A phenylalanine on a β-strand of the exosporium leader peptide, a target from Bacillaceae, offers a binder both an aromatic ring to lean on and a stretch of backbone to pair with. Beside it runs a loop rich in leucine and proline. The binder considered here is a nanobody of 126 residues.

Target sequence: MVTVKSFSFNEAAIGSFSLPLTLPAGQEFFLTSIIASNIAPGDQLKFDGTIGWSVNAVLPGLAELIIRIRRGSSTGPVVFETSDNLFLSVNLGGSLLGNITTSVNHAEIAQVGTPTSETYFLTARFQNLLNIGTTSIVGPVHFSGTVYGP

Starting nanobody: QVQLVESGGGLVQAGGSLRLSCAASGRTFSLKAMGWFRQAQGKEREFVATIFLSQGNTYYTNSVKGRFTISRDDATNTVYLQMNSLKPEDTAIYYCAARRSDSVLGQRSSEKYDYWGQGTQVTVSS

Predicted structure:
């Protein structure tokens, strides 16, 4: 039987003062972080995240959100990366609006030499598509980390 | 261990300009973002602008976009708010704030800022 040794999360809900937030494409932004506590060598770590995002565009194209989990700092080693996409096509007479909620999951075995706590950082980067328009984090943003021991 | 000192407030007629300054001292290497909030008589403190010190990206509340510009001088640890085309509704105490996080979430929330100045009054007459 595995035991939960630590659980933490952070959230920015839809409608919170932090959201929606327009972010320029091409730059990586730190969204939120969690602290994983009581990590011993060989413990299992599980991370879960949810990011709601949107694109409001004037031309058809592919919009991509790249999501990373980094260890130690907002620029630290990447321990997990994934991406999600919206394809925007135009109909007569309108702007293109796409919304999607992206979920991320990651598990790893702790590679620490001595028991410790560690901060993990959720980051996002919109891929720059020429004339794609406005890219935004609209929420929710939720990030959790769980430490499992024996 | 960070002190913030604002200056540049005062009385100005509508349509005029002011430039606010915020000098940071102490353990300033820990700061990741600096910004401005304002509080009008009888209202809650509201977000005005922020600048992220590493990337230089800036954010503004909608009512000041195009009129206010936040900037910084790395050499002097000073952040500026250039306020143009001032309106009577811009009348408030303006507070400088600084935070140790570079997260883009929470930048508009006053409770997410670690250090605060004492405020400088800006009064815009009609």
């Amino acid at each position: 039987m595995v035991t939960v040794k630590s659980f933490s999360f952070n959230e920015a809900a839809i409608g919170s003062f932090s959201l929606p937030l327009t972010l320029p494409a091409g730059q990586e932004f730190f969204l939120t972080s969690i602290i994983a506590s009581n990590i011993a060598p060989g413990d299992q770590l599980k991370f879960d995240g949810t990011i709601g995002w949107s694109v409001n565009a004037v031309l058809p194209g592919l919009a991509e959100l790249i999501i990373r989990i980094r260890r130690g700092s907002s620029t630290g080693p990447v321990v997990f990366e994934t991406s999600d996409n919206l394809f925007l096509s135009v109909n007569l007479g309108g702007s293109l609006l796409g919304n999607i909620t992206t979920s991320v999951n990651h598990a790893e075995i702790a590679q620490v030499g001595t028991p410790t706590s560690e901060t993990y950082f959720l980051t996002a980067r919109f891929q720059n598509l020429l004339n794609i328009g406005t890219t935004s984090i609209v929420g929710p943003v939720h990030f959790s980390g769980t430490v499992y021991g024996p | 261990q960070v002190q913030l000192v604002e200056s540049g407030g005062g009385l100005v007629q509508a349509g005029g300009s002011l430039r606010l300054s915020c000098a940071a001292s102490g353990r300033t290497f820990s700061l990741k973002a600096m910004g401005w909030f304002r509080q009008a008589q009888g209202k809650e403190r509201e977000f005005v602008a922020t600048i992220f010190l590493s990337q230089g990206n800036t954010y503004y509340t909608n009512s000041v976009k195009g009129r206010f510009t936040i900037s910084r001088d790395d050499a002097t640890n000073t952040v500026y708010l250039q306020m143009n085309s001032l309106k009577p509704e811009d009348t408030a105490i303006y507070y400088c704030a600084a935070r140790r996080s570079d997260s883009v979430l929470g930048q508009r929330s006053s409770e997410k800022y670690d250090y605060w100045g004492q405020g400088t009054q800006v009064t815009v007459s009609s």

Residues are numbered sequentially along each chain, without an antibody numbering scheme. Every structure and every change in binding described here comes from computation, not experiment.

The phenylalanine is the target's F30, and the nanobody approaches it with CDR3. There, V104 pairs backbone to backbone with F30 and rests against target L21, L23 and F29. S103 touches the F30 ring and hydrogen-bonds to the target's L31 backbone, while L105 lies against target S18, L31 and V141. D102, G106 and R108 form hydrogen bonds with target S74, S18 and the P20 backbone, respectively. From CDR2, Y59 reaches target L21. Each variant alters the template, meaning the best design so far, which at first is this starting nanobody.

One would expect the Q107->M variant to bind the target much more tightly than the template. The CDR3 glutamine only grazes target L21, whereas methionine settles against it. A flexible, nonpolar chain plausibly suits a leucine better than an amide does. The gain comes even though Y59 leaves L21 and G106 loses its hydrogen bond to target S18. This variant becomes the template.

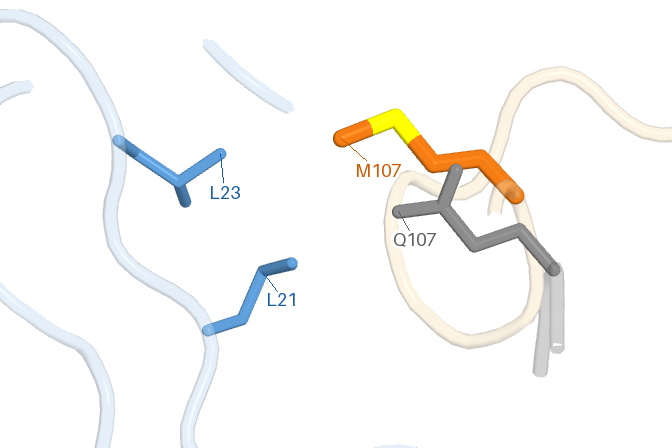
Q107->M beside target L21 and L23, with the old side chain gray, the new one orange and target residues blue. Dashes in these pictures mark polar contacts in a single prediction; the text goes by what most predictions agree on, which may be fewer bonds.

After D102->E/S103->G/L105->Q/S109->G, predicted binding is greatly reduced. No reliable pose emerges, so only the old contacts can guide interpretation. The glycines remove side chains that met target F30 and F17, glutamate lengthens the link to target S74, and glutamine brings a polar group toward target L31 and V141. Any of these could be responsible.

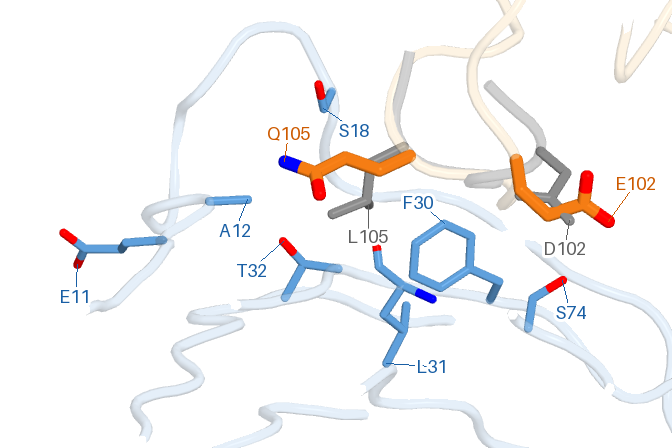
L105->Q and D102->E laid onto the template's pose, near target S18, F30, L31 and S74.

With N57->W/D102->E/S103->Y/R108->G introduced, the computed affinity falls sharply, and the nanobody's placement becomes uncertain. In the template, N57 of CDR2 hydrogen-bonds to the target's E28 backbone, S103 to that of F30 and L31, and R108 to that of S18 and P20. Replacing them with large rings or glycine may disturb many polar contacts at once, though no single cause can be identified.

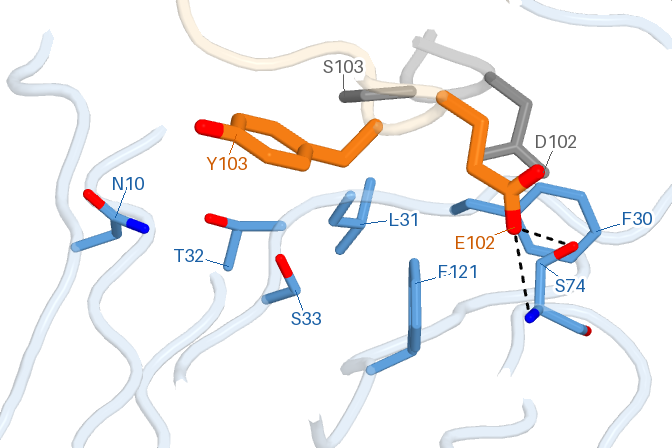
S103->Y and D102->E near target F30, L31, T32 and S74.

The D102->M variant is expected to bind far more weakly than the template. Aspartate lies against target F30 and hydrogen-bonds to target S74, while methionine yields no dependable pose. Since this change stands alone, it shows that a nearby aromatic ring does not guarantee a welcome for a hydrophobic residue. The short, polar side chain seems to fit better.

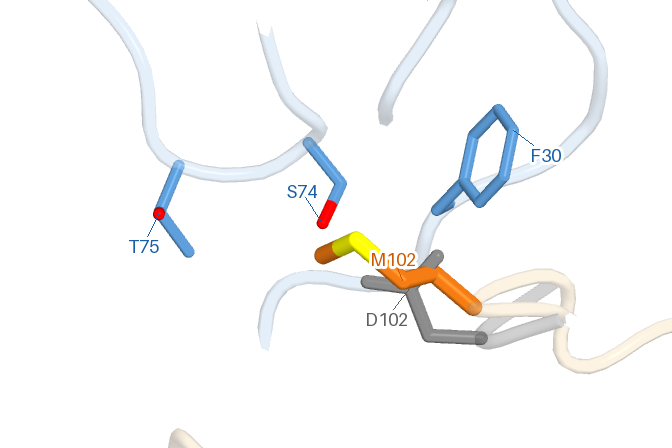
D102->M laid onto the template's pose, near target F30, S74 and T75.

Binding after S103->M/G106->R is, tentatively, reduced. Methionine spreads over target F30, L31 and T32 but gives up serine's hydrogen bonds to the strand. Arginine bonds to the target's E11 backbone and, through its own backbone, to S18, and Q55 of CDR2 gains contacts along target Q27 to F29. However, Y59, L105 and M107 lose their packing against target L23, S18 and L21, respectively. The new contacts apparently fail to repay the losses.

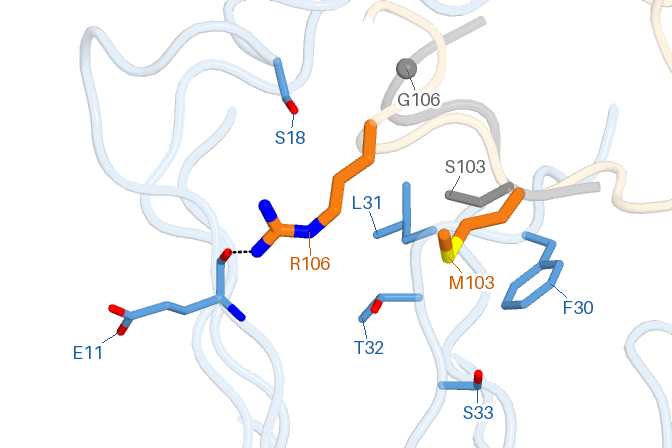
S103->M and G106->R near target E11, S18, F30, L31 and T32.

With T58->E/S109->L in place, the modelled affinity drops steeply and no pose can be trusted. T58 of CDR2 has no lasting contact with the target, while S109 rests against target F17. Leucine might seem a natural partner for that ring, and the contacts do not reveal which change does the harm.

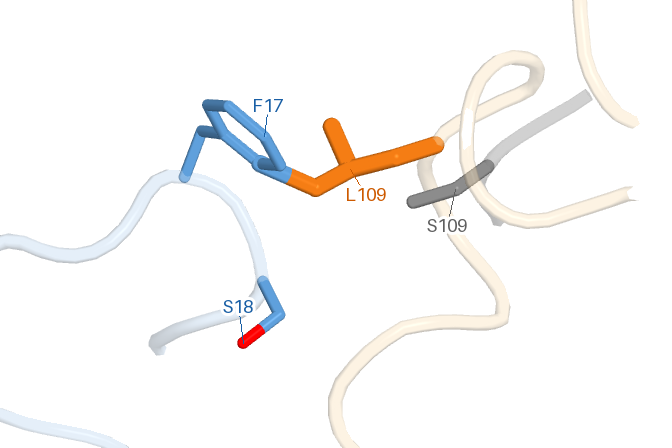
S109->L near target F17 and S18.

One would expect D102->A to loosen the template's hold on the target. Alanine cannot hydrogen-bond to target S74 and only brushes F30. G106 regains its bond to target S18, but L105 slips away from that residue. The penalty is milder than with methionine, suggesting that the position tolerates a shortened side chain better than a long, nonpolar one.

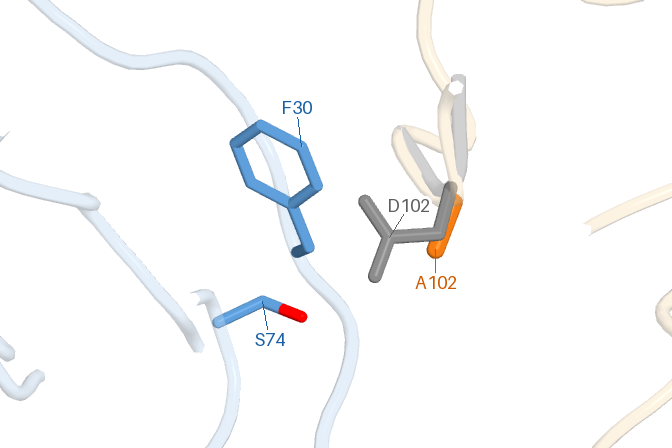
D102->A near target F30 and S74.

Following L105->F/G106->L, predicted binding is much poorer, with no convincing pose. The template's leucine fits among target S18, L31 and V141, and its glycine passes lightly by S18. Enlarging both neighbors may crowd this part of CDR3, or remove a backbone shape that glycine permits.

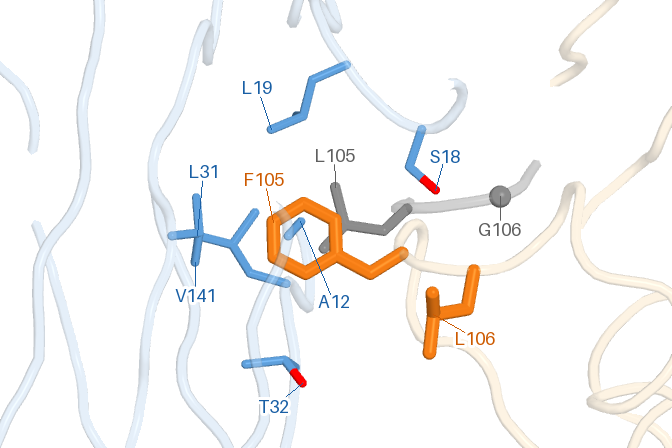
L105->F and G106->L near target A12, S18, L31 and V141.

With M107->P/R108->Y/S109->L/K112->E introduced, the computed affinity falls a long way, and the complex has no well-defined arrangement. The changes replace side chains that meet target L21, F17 and the backbone of S18 and P20, and reverse the charge at 112, which has no stable target contact. Proline could also constrain CDR3, but the effects cannot be separated.

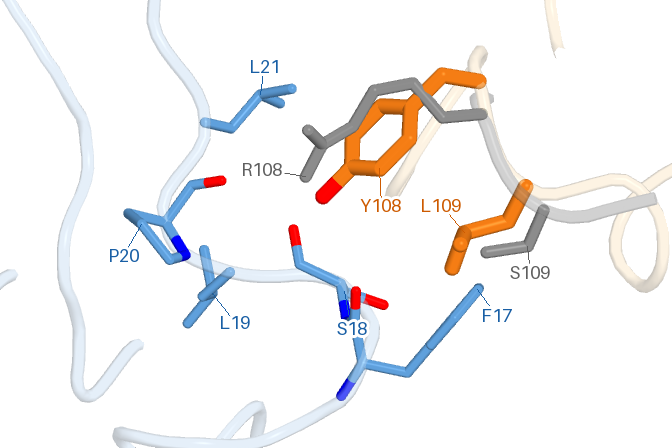
R108->Y and S109->L laid onto the template's pose, along target F17 to L21.

The R108->F/K112->G variant should, by prediction, bind more tightly than the template. Phenylalanine keeps arginine's packing on target L21 while surrendering its hydrogen bonds, and G112 just reaches target F17. Elsewhere, L105 adds contacts with target A12 and L19, and G106 pairs with the S18 backbone, although M107 leaves L21. CDR3 may be seating itself better along the target's loop. Neither change can claim the gain alone, and both pass into the new template.

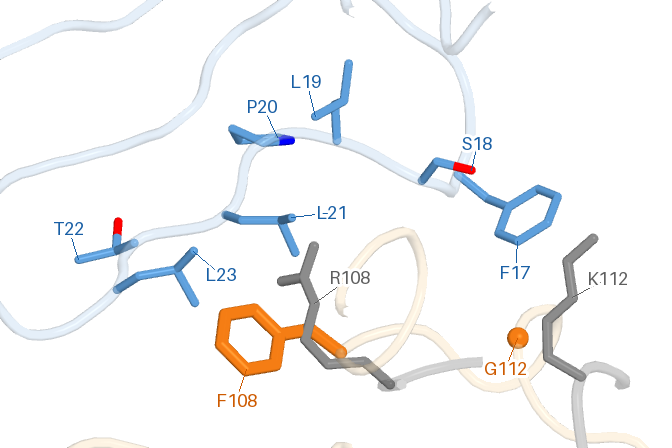
R108->F and K112->G beside the target loop from F17 to L23.

Binding after Y59->H/S103->W is, on this modelling, severely reduced, and the pose is unresolved. By now Y59 covers target L23 and P24 and hydrogen-bonds to Q27, a span that the smaller histidine may not manage. Tryptophan, meanwhile, puts a bulky ring where serine's hydroxyl meets the backbone of target F30 and L31.

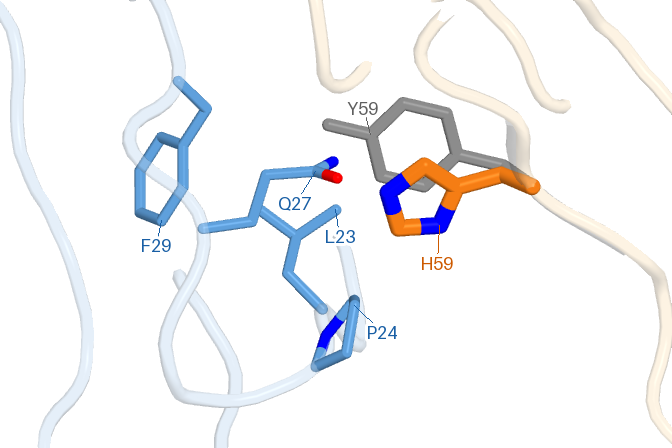
Y59->H laid onto the template's pose, near target L23, P24, Q27 and F29.

With S54->G/T58->E/F108->Y/S110->R introduced, the predicted affinity rises. Tyrosine preserves the ring's contact with target L21 and adds a hydrogen bond to the T22 backbone, while S109 gains one to the target's F17 backbone. E58 only skims target Q27, and positions 54 and 110 make no persistent contact before or after. The added hydroxyl is an appealing explanation, but it is not tested alone. All four changes enter the template, including E58 and Y108, which appeared earlier in poorer combinations.

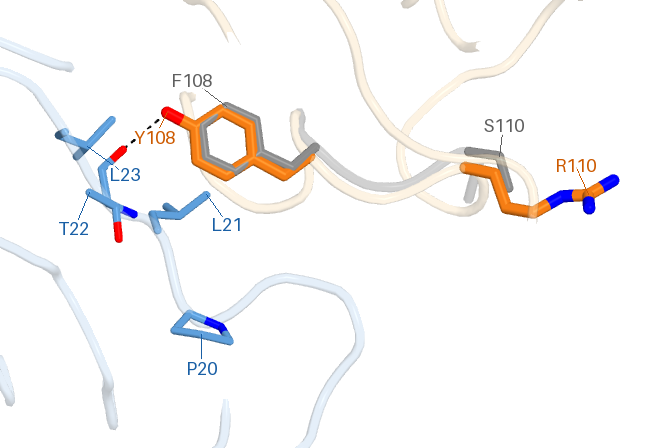
F108->Y and S110->R, with target P20, L21, T22 and L23.

One would expect the D102->M/G106->W/S109->M/E111->L variant to bind much more weakly than the template. M102 reaches target F121 as well as F30, and W106 and M109 lie against target F17. Yet the hydrogen bonds from 106, 109 and S103 to the backbone of target S18, F17 and F30, respectively, disappear, and L111 lacks glutamate's contact with F17. Added nonpolar surface seems a poor exchange for these bonds.

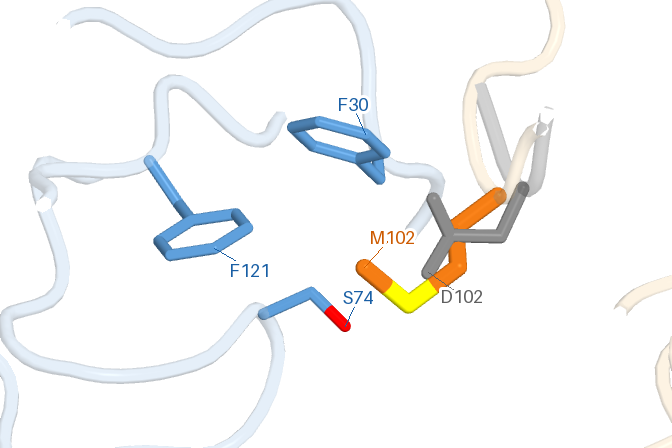
D102->M near target F30, S74 and F121.

After N57->S/Y108->N/S109->L/E111->N, binding is provisionally judged weaker. S57 still meets target Q27, but N108 scarcely reaches L21 and loses the bond to T22. L109 lies on target F17 and S18 without serine's hydrogen bond, and N111 loses touch with F17. L105 also withdraws from target A12, S18 and L19. Gains by Q55, V104 and M107, at target Q27, L23 and L21, apparently do not compensate.

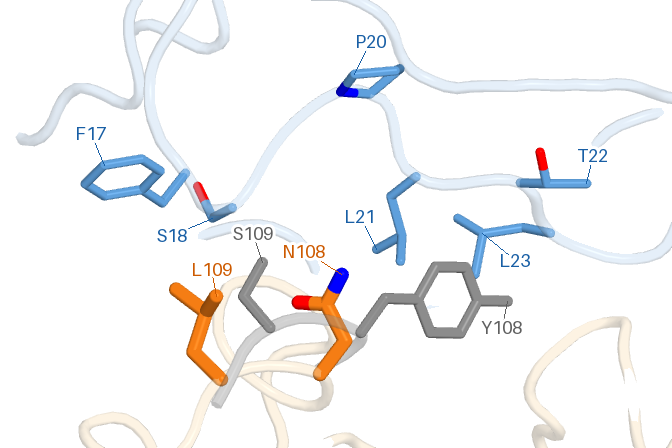
Y108->N and S109->L near target F17, S18, L21 and T22.

With G112->E alone, the computed affinity falls sharply. Glycine's faint contact with target F17 vanishes, and L105 loses its contact with target S18. These small differences hardly explain so large an effect. Glycine may allow a CDR3 conformation that glutamate disfavors, or the added charge may be unwelcome.

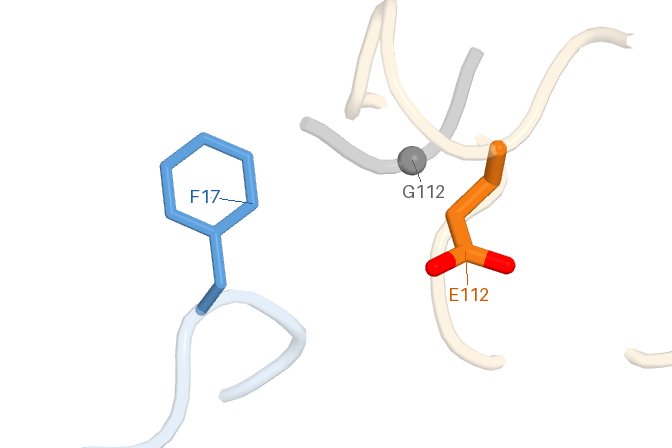
G112->E with target F17.

The Y59->F/D102->Y/G106->A/G112->L variant is expected to bind far less tightly than the template, and it has no credible pose. Phenylalanine lacks the hydroxyl for bonding to target Q27, tyrosine adds bulk beside target F30, and two CDR3 glycines near target S18 and F17 acquire side chains. Each is a possible cause.

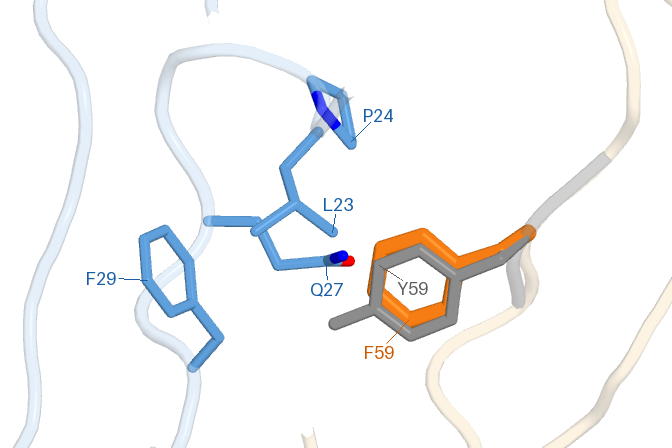
Y59->F laid onto the template's pose, near target L23, P24, Q27 and F29.

Predicted binding after L105->K is drastically reduced, with no secure placement of the nanobody. Leucine nestles among target A12, S18, L19 and L31, a largely nonpolar setting. Lysine would probably have to bury its charge there or turn away and leave the space unfilled. The result fits the earlier variant carrying glutamine here, and this time the change is isolated.

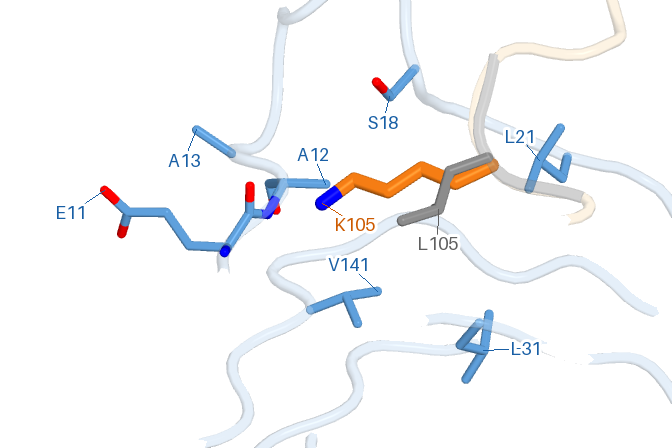
L105->K laid onto the template's pose, near target A12, S18, L31 and V141.

With Y59->N/G106->V introduced, the modelled affinity declines steeply and the pose is again in doubt. Asparagine has no ring to lay across target L23 and P24. Valine's branched side chain may hinder the backbone pairing with target S18. Their separate contributions remain unknown.

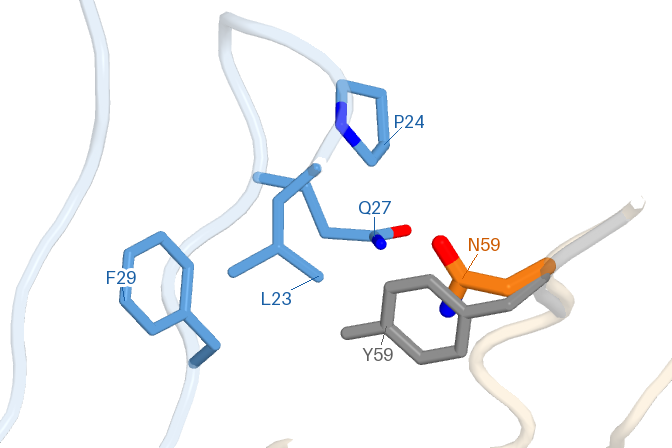
Y59->N laid onto the template's pose, near target L23, P24, Q27 and F29.

The best design overall is therefore the standing template, which differs from the start by S54->G/T58->E/Q107->M/R108->Y/S110->R/K112->G. Its interface is modelled with confidence, and it is predicted to bind much more tightly than the starting nanobody.

Final nanobody: QVQLVESGGGLVQAGGSLRLSCAASGRTFSLKAMGWFRQAQGKEREFVATIFLGQGNEYYTNSVKGRFTISRDDATNTVYLQMNSLKPEDTAIYYCAARRSDSVLGMYSREGYDYWGQGTQVTVSS

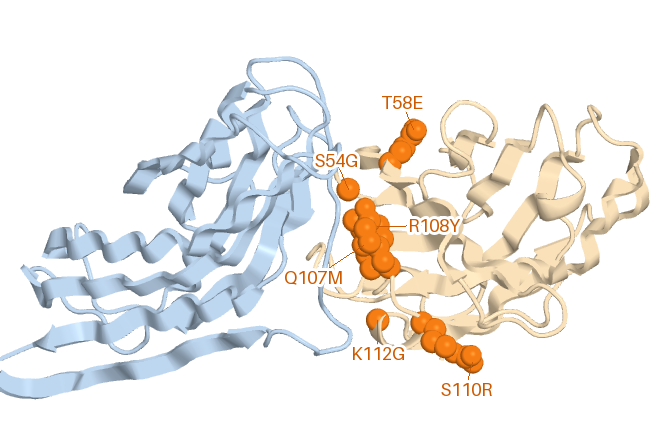
The whole final complex, with the target pale blue, the nanobody pale orange and side chains that differ from the start as orange spheres.

The predictions favor a CDR3 that combines hydrogen bonds to the target's backbone with well-placed nonpolar side chains. S103 and V104 hold the strand at target F30 and L31, G106 and S109 hold the loop at S18 and F17, and L105 sits among target A12, L19 and L31. Target L21 appears to suit nonpolar partners: V104 and a ring at 108, where tyrosine also bonds to the T22 backbone. Methionine is favored over glutamine at 107, although its own contact with L21 does not persist. In CDR2, Y59 covers target L23 and P24 and, with N57, engages Q27.

Single changes give the firmest guidance: the predictions favor aspartate over methionine or alanine at 102, leucine over lysine at 105, and glycine over glutamate at 112. They also discourage replacing Y59, S103, G106 or S109, though only on evidence from combined changes. Above all, they caution against adding bulk at the expense of hydrogen bonds to the target's backbone.